What makes an antibody Fv fit the Lar family restriction alleviation protein: a walk through the variants

The most distinctive feature of this site was a phenylalanine in a loop of the target, which the antibody surrounded with residues from both its chains. The target was a restriction alleviation protein of the Lar family (possibly just one domain of it), and the binder was an antibody Fv, a heavy and a light variable domain. No one measured binding: the structures and the effects described here are all output from a structure prediction model.

Target sequence: MKLPVCPDCGLPPEFHWKNYTFGSCSGSLKCPNEHYRVQHSYWAGGKNKARHALEQKWAEAVNKIEVKNG

Starting antibody: VH: EVQLQQSGPGLVKPSQTLSLTCAISGDSVSSSDDDWNWIRQSPSRGLEWLGRTFYRSRWLNDYAVSVKSRITINPDTSKNQFSLQLNSVTPEDTAVYYCARAKGYDENDEDDEGSDVWGQGTMVTVSS VL: QAVVTQPASVSGSPGQSITISCTGTSSNIGRGNYVSWYQQHPGKAPKLIIYEVSKRPSGISYRFSGSKSGNTASLTISGLQAEDEANYYCSSYASGVSFGGGTKVTVL

Co-folded model of the target and the binder:
């Protein structure tokens, strides 16, 4: 899936993956300058679904910003 | 250095609510890098994860299915602690209860590592 | 009942290697799932010794190693020492945390 770029800086968003020793995980998708960020919590083994959820959340967040500004 | 200090009564009557508290030093309960967990251990069921509370722009909870209808885990930011409430207890809830902090670590940073800190444990007996 | 299964006991002589198994399903061990191992001496809280299948926290001896194949994770203790006598628990993660029933290690 091709992700829209950050509306503020034009850079593509980057995934960040944080794990916890009790097996919970937190994924985020944010621009390198942290203008916008989306987050999704999951359990270890669910990373592929989390990736898709983050992509959808990012696209929706960017669309809301562009509609508001347009 | 992060330390966890547990408190709460060791004897609870059946049908009552079990209430325990975990006080945190060296860290903030509202840190977005942490998960705050309750675990219990009994001879009949071994180790059981009960649930967690954690802050990610808002407060969130996850609870084990086995206790989801009876459990509440709450932060208290003013006292820097988090609590466990377990309603309608029976003798099968007799266990040693632990609180534990799990620190987040970056999956792609070889210098970042997982760690946890456990409280000292609280023996809770459910008996009339 | 435990969602993941461990043997009740394993024994070995000082200096030997032993292996403890933790067996589950494709949904809780076999698919990219993380597995952790905890050591517990009597009267103490569990201590994390392996996380993310094979990673050791700082301060944990390299005599402890972890691996996973199919639906089974394994903890290996090489160079067995008297202080390794303890209970060992695996944990796995799917929709929450599941612990195995524990394995008592006896050093002969």
């Amino acid at each position: 899936m091709k992700l829209p770029v950050c509306p503020d800086c034009g850079l593509p968003p980057e995934f960040h993956w944080k794990n916890y020793t009790f097996g919970s995980c937190s994924g985020s998708l944010k621009c390198p300058n942290e203008h916008y960020r989306v987050q999704h919590s999951y359990w270890a083994g669910g990373k592929n679904k989390a990736r898709h959820a983050l992509e959808q959340k990012w696209a929706e967040a960017v669309n809301k910003i562009e509609v508001k500004n347009g | 250095e992060v330390q966890l200090q547990q408190s709460g009564p060791g004897l609870v009557k059946p049908s009552q609510t079990l209430s325990l508290t975990c006080a945190i030093s060296g860290d903030s309960v509202s840190s977005s890098d942490d998960d705050w967990n309750w675990i219990r251990q009994s001879p009949s069921r071994g180790l059981e994860w009960l649930g967690r509370t954690f802050y990610r722009s808002r407060w969130l909870n996850d609870y084990a299915v086995s206790v989801k209808s009876r459990i509440t885990i709450n932060p208290d930011t003013s006292k820097n602690q988090f609590s466990l409430q377990l309603n309608s207890v029976t003798p099968e809830d007799t266990a040693v209860y632990y609180c534990a902090r799990a620190k987040g670590y970056d999956e792609n940073d070889e210098d970042d590592e997982g760690s946890d800190v456990w409280g000292q444990g609280t023996m809770v007996t459910v008996s009339s | 009942q435990a969602v993941v299964t461990q043997p009740a006991s394993v024994s070995g002589s000082p200096g030997q290697s032993i292996t403890i198994s933790c067996t589950g399903t494709s949904s809780n061990i076999g698919r990219g799932n993380y597995v952790s191992w905890y050591q517990q001496h009597p009267g103490k809280a569990p201590k994390l010794i392996i996380y993310e299948v094979s990673k050791r926290p700082s301060g944990i001896s390299y005599r402890f190693s972890g691996s996973k194949s199919g639906n089974t994770a394994s903890l290996t203790i090489s160079g067995l020492q008297a202080e390794d006598e303890a209970n060992y628990y695996c944990s796995s993660y799917a929709s929450g945390v599941s612990f195995g029933g524990g394995t008592k290690v006896t050093v002969l």

Residues are numbered sequentially along each chain shown, not by an antibody scheme. The phenylalanine is target Phe22. In the starting model, heavy Asn37, Ile39, Trp49, Ala100, Ala102, Asp116 and Trp118 lay against it, as did light Tyr93 and Val97. Around that core, heavy Asp33 formed a salt bridge with target Lys18, and heavy Glu107 formed one with target Lys47. Heavy Tyr105 and Glu107 also paired backbone to backbone with target Asn19 and Trp17. Each variant below was compared with the baseline, meaning the best design so far.

The first variant was a single swap in light CDR-L1, Gly32Leu. It outperformed the baseline in silico and became the new one. Glycine had only grazed target Gly45, while leucine lay against target Ala44. A likely reason is that leucine offered a nonpolar side chain to a small nonpolar neighbor, where glycine had none to offer.

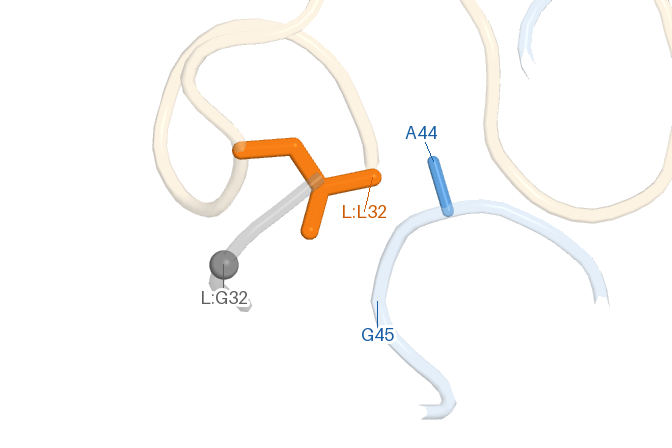
Light Gly32Leu beside target Ala44 and Gly45, with the old side chain in gray, the new one in orange and the target's residues in blue. Here and below, any dashes link polar atoms that lie close in one sampled model; the text follows the consensus of the predictions, so the two can differ.

Next came heavy Ala102Ser, in CDR-H3. Its predicted binding was about level with the baseline, which stayed as it was. Alanine had rested on target Phe22. Serine gave that up and hydrogen-bonded to target Thr21, to both its backbone and its side chain. Perhaps the polar contacts gained roughly paid for the nonpolar one lost.

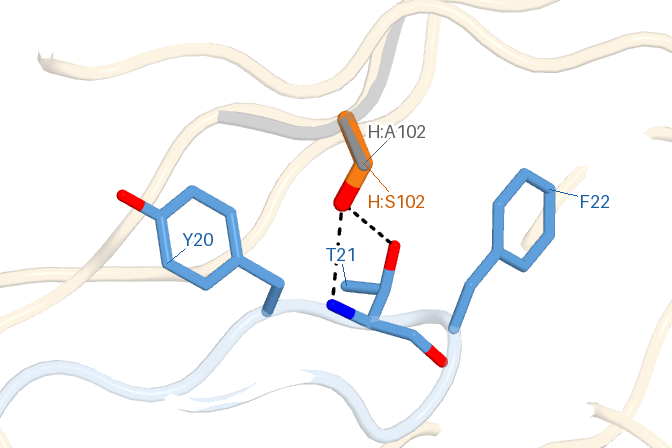
Heavy Ala102Ser near target Tyr20, Thr21 and Phe22.

Heavy Phe54Tyr, in CDR-H2, was tried next. It made no real difference in silico, so the baseline was kept. Both rings lay against target Ser41, and the added hydroxyl found no hydrogen bond there. A few small contacts appeared elsewhere, including one from light Val97 to target Trp43, without a visible payoff.

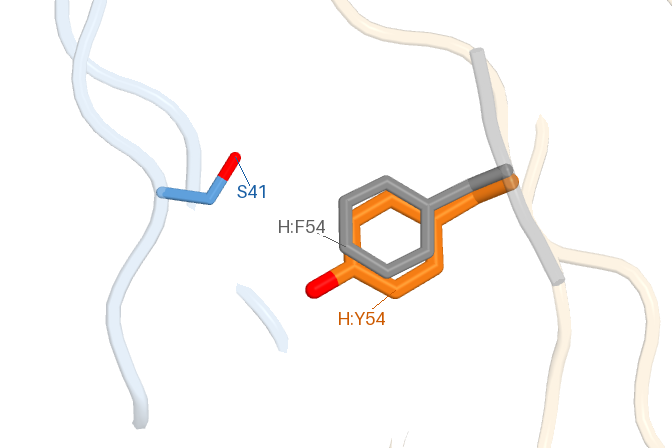
Heavy Phe54Tyr next to target Ser41.

The next variant combined three swaps in CDR-H3: heavy Ala102Ser again, with Gly114Glu and Asp116Val. Together they were predicted to boost binding, and all three were carried into the baseline. Ser102 again hydrogen-bonded to target Thr21 and now also touched Tyr20. Glu114 hydrogen-bonded to Thr21, which Gly114 had only brushed. Asp116 gave up a hydrogen bond to Thr21, and Val116 rested on Thr21 and Phe22 instead. Since Ala102Ser alone had changed little, the gain probably needed at least one of the other swaps, though the trial can't say which.

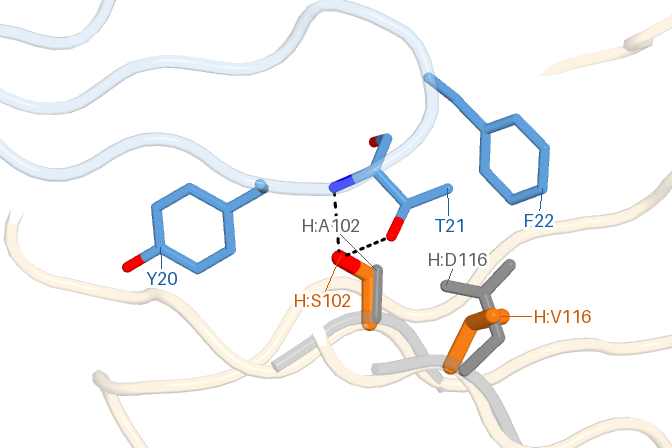
Heavy Ala102Ser and Asp116Val around target Tyr20, Thr21 and Phe22.

A single swap in CDR-H2 followed, heavy Leu60Thr. It performed on a par with the baseline, which didn't change. Leucine had only grazed target Ser41, and threonine made no steady contact at all. With so little contact to lose, a flat result is unsurprising.

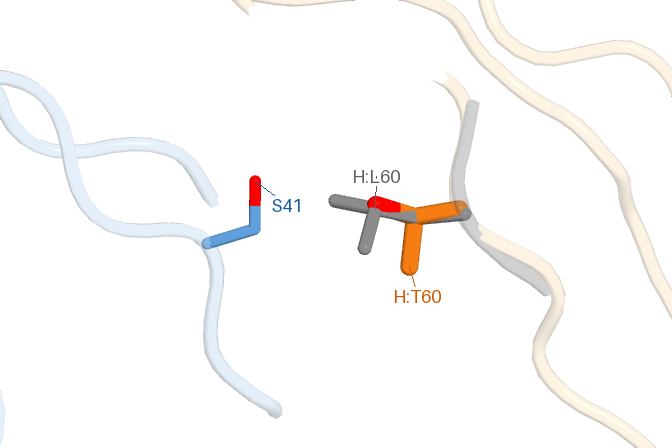
Heavy Leu60Thr near target Ser41.

Then three swaps came together: heavy Phe54Arg, heavy Ser102Leu and light Leu32Arg. The variant neither gained nor lost appreciably in silico, and the baseline stood. Arg54 kept only glancing contact with target Ser24 and Ser41. Leu102 traded the hydrogen bonds to Thr21 for contact with Phe22, while Arg32 hydrogen-bonded to the backbone of Gly45. Gains and losses may have offset each other, but the mixture hides what each swap did.

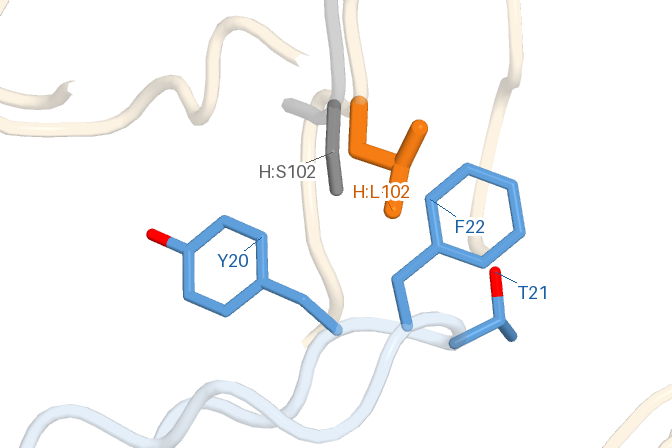
Heavy Ser102Leu facing target Tyr20, Thr21 and Phe22.

Another triple was heavy Ser115Trp, light Tyr93Leu and light Gly96Thr. It underperformed the baseline by a wide margin in silico and was dropped. Light Tyr93 had touched target Thr21, Phe22 and Gly23 and hydrogen-bonded to the backbone of Phe22. Leucine couldn't make that bond with its side chain, and it touched only Gly23 and Ala44. Trp115 and Thr96 added nothing firm. Heavy Glu107 also lost its backbone pairing with Trp17 and its hydrogen bond to Asn19, so the damage spread beyond the swapped positions, and no single swap can be blamed.

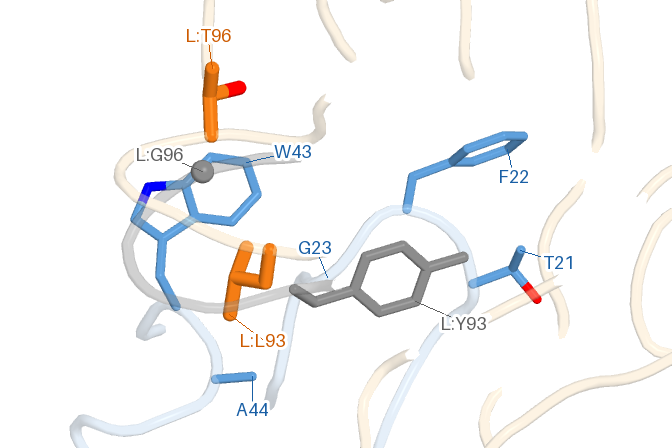
Light Tyr93Leu and Gly96Thr near target Thr21, Phe22, Gly23, Trp43 and Ala44.

The next variant carried heavy Ser102Arg, light Tyr34Gly and light Glu52Asp. Its predicted binding collapsed, and the baseline was retained. The model couldn't place this antibody reliably on the target, so there are no new contacts to interpret. What was at stake is clearer: Ser102's hydrogen bonds to Thr21 and Tyr34's contact with Ala44. Glycine has no side chain to replace the latter, but the three effects can't be separated.

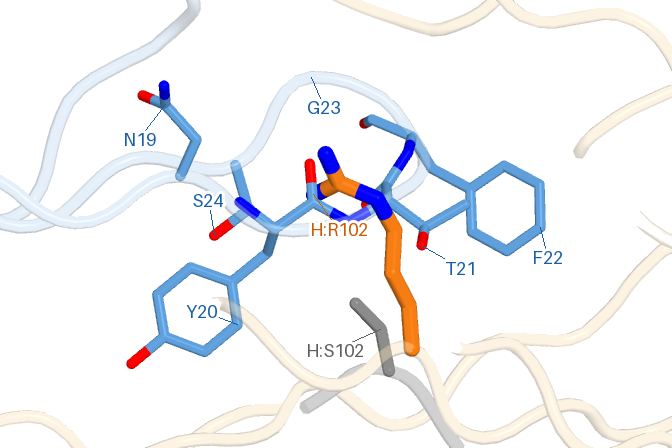
Heavy Ser102Arg laid onto the earlier design's pose, with target Asn19, Tyr20, Thr21, Phe22, Gly23 and Ser24.

Heavy Asp34Ser, light Tyr34Phe and light Tyr93Asp were then tried together. This variant outperformed the baseline in silico, and all three swaps were carried forward. Light Phe34 touched target Asn19 and Cys25 as well as Ala44, the only one of these that Tyr34 had reached. Light Asp93 was smaller than tyrosine and gave up Thr21 and Gly23, but kept the hydrogen bond to the backbone of Phe22. Heavy residue 34 merely grazed Tyr20 before and after. The broader contact of Phe34 may have helped, though nothing here isolates it.

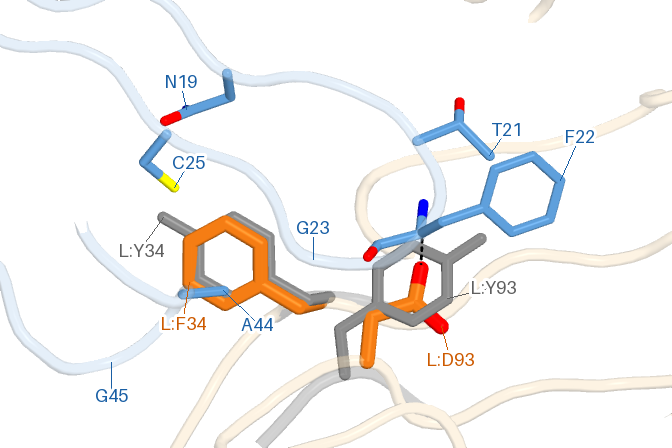
Light Tyr93Asp and Tyr34Phe among target Asn19, Thr21, Phe22, Gly23, Cys25, Ala44 and Gly45.

Heavy Ser102Leu returned, this time alone. It was predicted to diminish binding, so serine stayed in the baseline. Leucine actually touched more of the target, reaching Tyr20, Thr21 and Phe22, where serine had touched Tyr20 and hydrogen-bonded to the backbone of Thr21. The likely cost was that hydrogen bond, which a leucine side chain can't make. Heavy Glu114 also lost its hydrogen bond to Thr21.

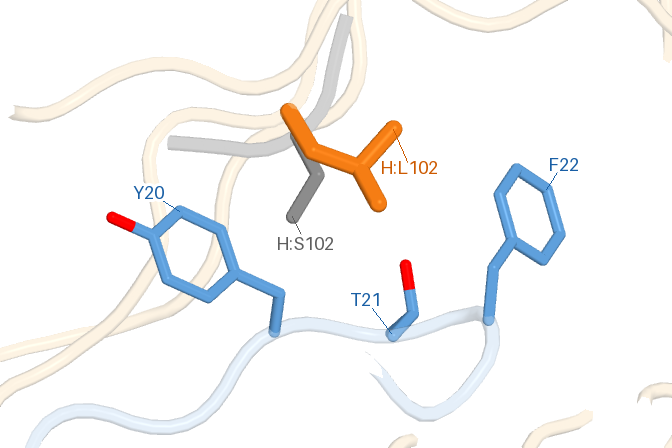
Heavy Ser102Leu, as a single swap, near target Tyr20, Thr21 and Phe22.

The following variant joined heavy Asn37Met, heavy Tyr105Asp and light Glu52Asn. It fell far below the baseline in silico and was set aside. Asp105 kept the backbone pairing with target Asn19 but lost the tyrosine ring's contact with it. Met37 still lay against Phe22, and light residue 52 still only grazed Asn19. Losing the ring is a plausible part of the drop, but with three swaps it remains a guess.

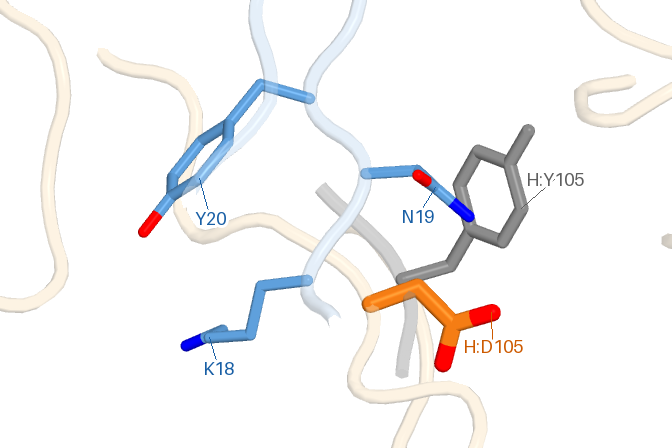
Heavy Tyr105Asp beside target Lys18, Asn19 and Tyr20.

Heavy Gly104Trp, heavy Glu107Gln and light Gly96Val made up the next variant. It was predicted to be far weaker than the baseline, which held. Again the model found no dependable placement. In the baseline, Glu107 had a salt bridge with target Lys47, a hydrogen bond to Asn19 and backbone pairing with Trp17. Glutamine carries no charge, so it couldn't have kept the salt bridge, though the other two swaps may also have contributed.

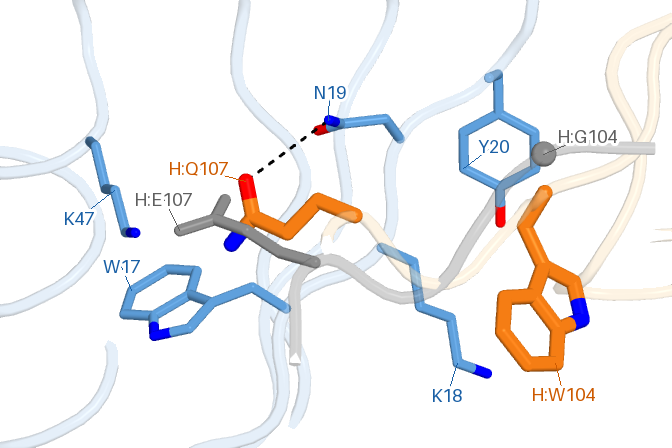
Heavy Glu107Gln and Gly104Trp near target Trp17, Lys18, Asn19, Tyr20 and Lys47.

Another triple held heavy Asn37Asp, heavy Gly104Leu and light Val97Ala. It badly underperformed in silico and was not adopted. Leu104 gained contact with target Lys18 and Tyr20, and Asp37 and Ala97 both still touched Phe22. Yet heavy Asp33 lost its salt bridge with Lys18 and its backbone hydrogen bonds to Lys18 and Tyr20. The loss of that charge pairing may explain some of the fall, whichever swap caused it.

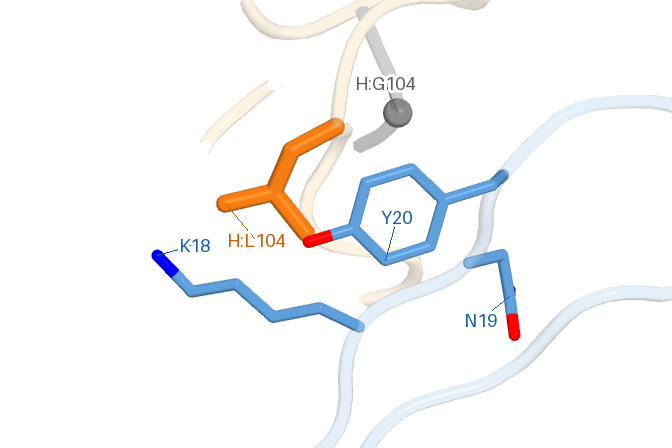
Heavy Gly104Leu near target Lys18, Asn19 and Tyr20.

Heavy Val116His was tested by itself. The prediction barely moved, and valine stayed. Histidine touched target Thr21 and Phe22 and added a hydrogen bond to Thr21, but Ser102 lost its hydrogen bond to the Thr21 backbone, and light Ser95 lost its backbone pairing with Ala44. These changes may simply have balanced.

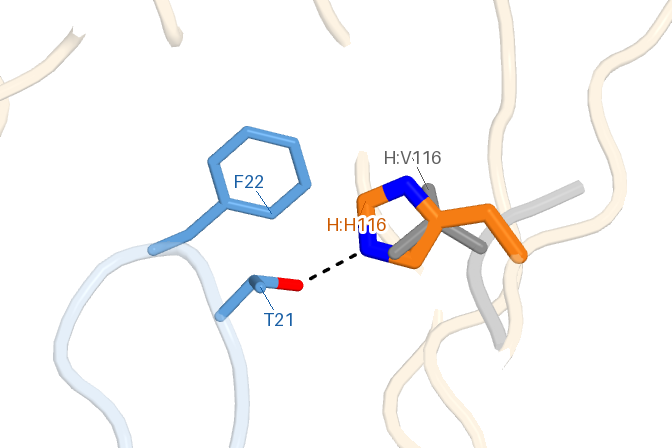
Heavy Val116His beside target Thr21 and Phe22.

Finally, heavy Ser34Asn, heavy Gly104Pro and light Glu52Arg were combined. The variant was predicted to diminish binding, and the baseline was left alone. Pro104 touched target Lys18 and Tyr20, while Asn34 and Arg52 made only the faint contacts of their predecessors. Heavy Asp33 and Lys103 each lost a backbone hydrogen bond to Lys18, which may have outweighed the new contacts.

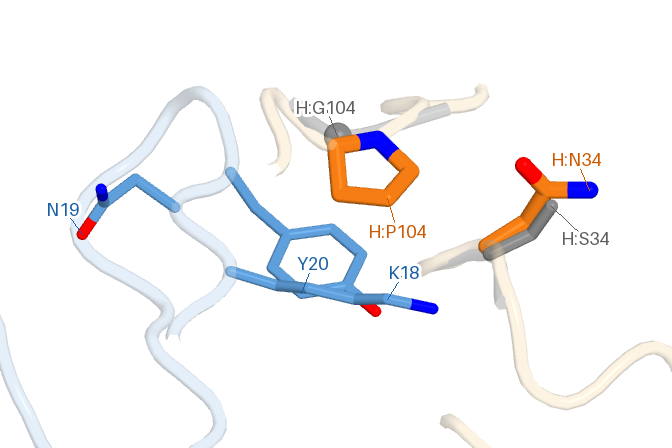
Heavy Gly104Pro and Ser34Asn near target Lys18, Asn19 and Tyr20.

The overall best was therefore the variant that brought in heavy Ser34, light Phe34 and light Asp93, on top of light Leu32 and heavy Ser102, Glu114 and Val116. Its predicted binding was far better than the starting antibody's, and the model was confident of its interface.

Final antibody: VH: EVQLQQSGPGLVKPSQTLSLTCAISGDSVSSSDSDWNWIRQSPSRGLEWLGRTFYRSRWLNDYAVSVKSRITINPDTSKNQFSLQLNSVTPEDTAVYYCARSKGYDENDEDDEESVVWGQGTMVTVSS VL: QAVVTQPASVSGSPGQSITISCTGTSSNIGRLNFVSWYQQHPGKAPKLIIYEVSKRPSGISYRFSGSKSGNTASLTISGLQAEDEANYYCSSDASGVSFGGGTKVTVL

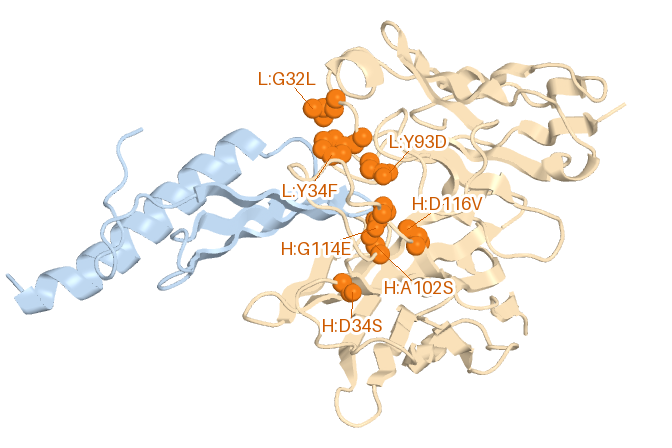
The whole final complex, with the target in pale blue, the binder in pale orange and the side chains that differ from the start as orange spheres.

So what does this target want from a binder? The predictions favor a nonpolar cradle for target Phe22, built from heavy Ile39, Trp49 and Trp118 and light Val97 and Phe99. Beside it, heavy 102 suited a small side chain that can hydrogen-bond to Thr21: serine matched alanine, and leucine alone was worse in the later baseline. Glu114 and Val116 arrived together in a winning variant, so their separate worth is unknown, and histidine did as well as valine at 116.

On the light chain, leucine beat glycine at 32, near Ala44 and Gly45. Phe34 and Asp93 look favorable, but only as part of a group. The charge pairs, heavy Asp33 with target Lys18 and heavy Glu107 with target Lys47, look worth keeping, as does heavy Tyr105 against Asn19, though no single swap tested them.

As for what to avoid, every variant that replaced heavy Gly104 lost ground, whether with tryptophan, leucine or proline, but always alongside other swaps. Extra contact there was no sign of better predicted binding. Heavy 54 and 60, at the edge near Ser41, tolerated the changes tried and seem poor places to look for large gains.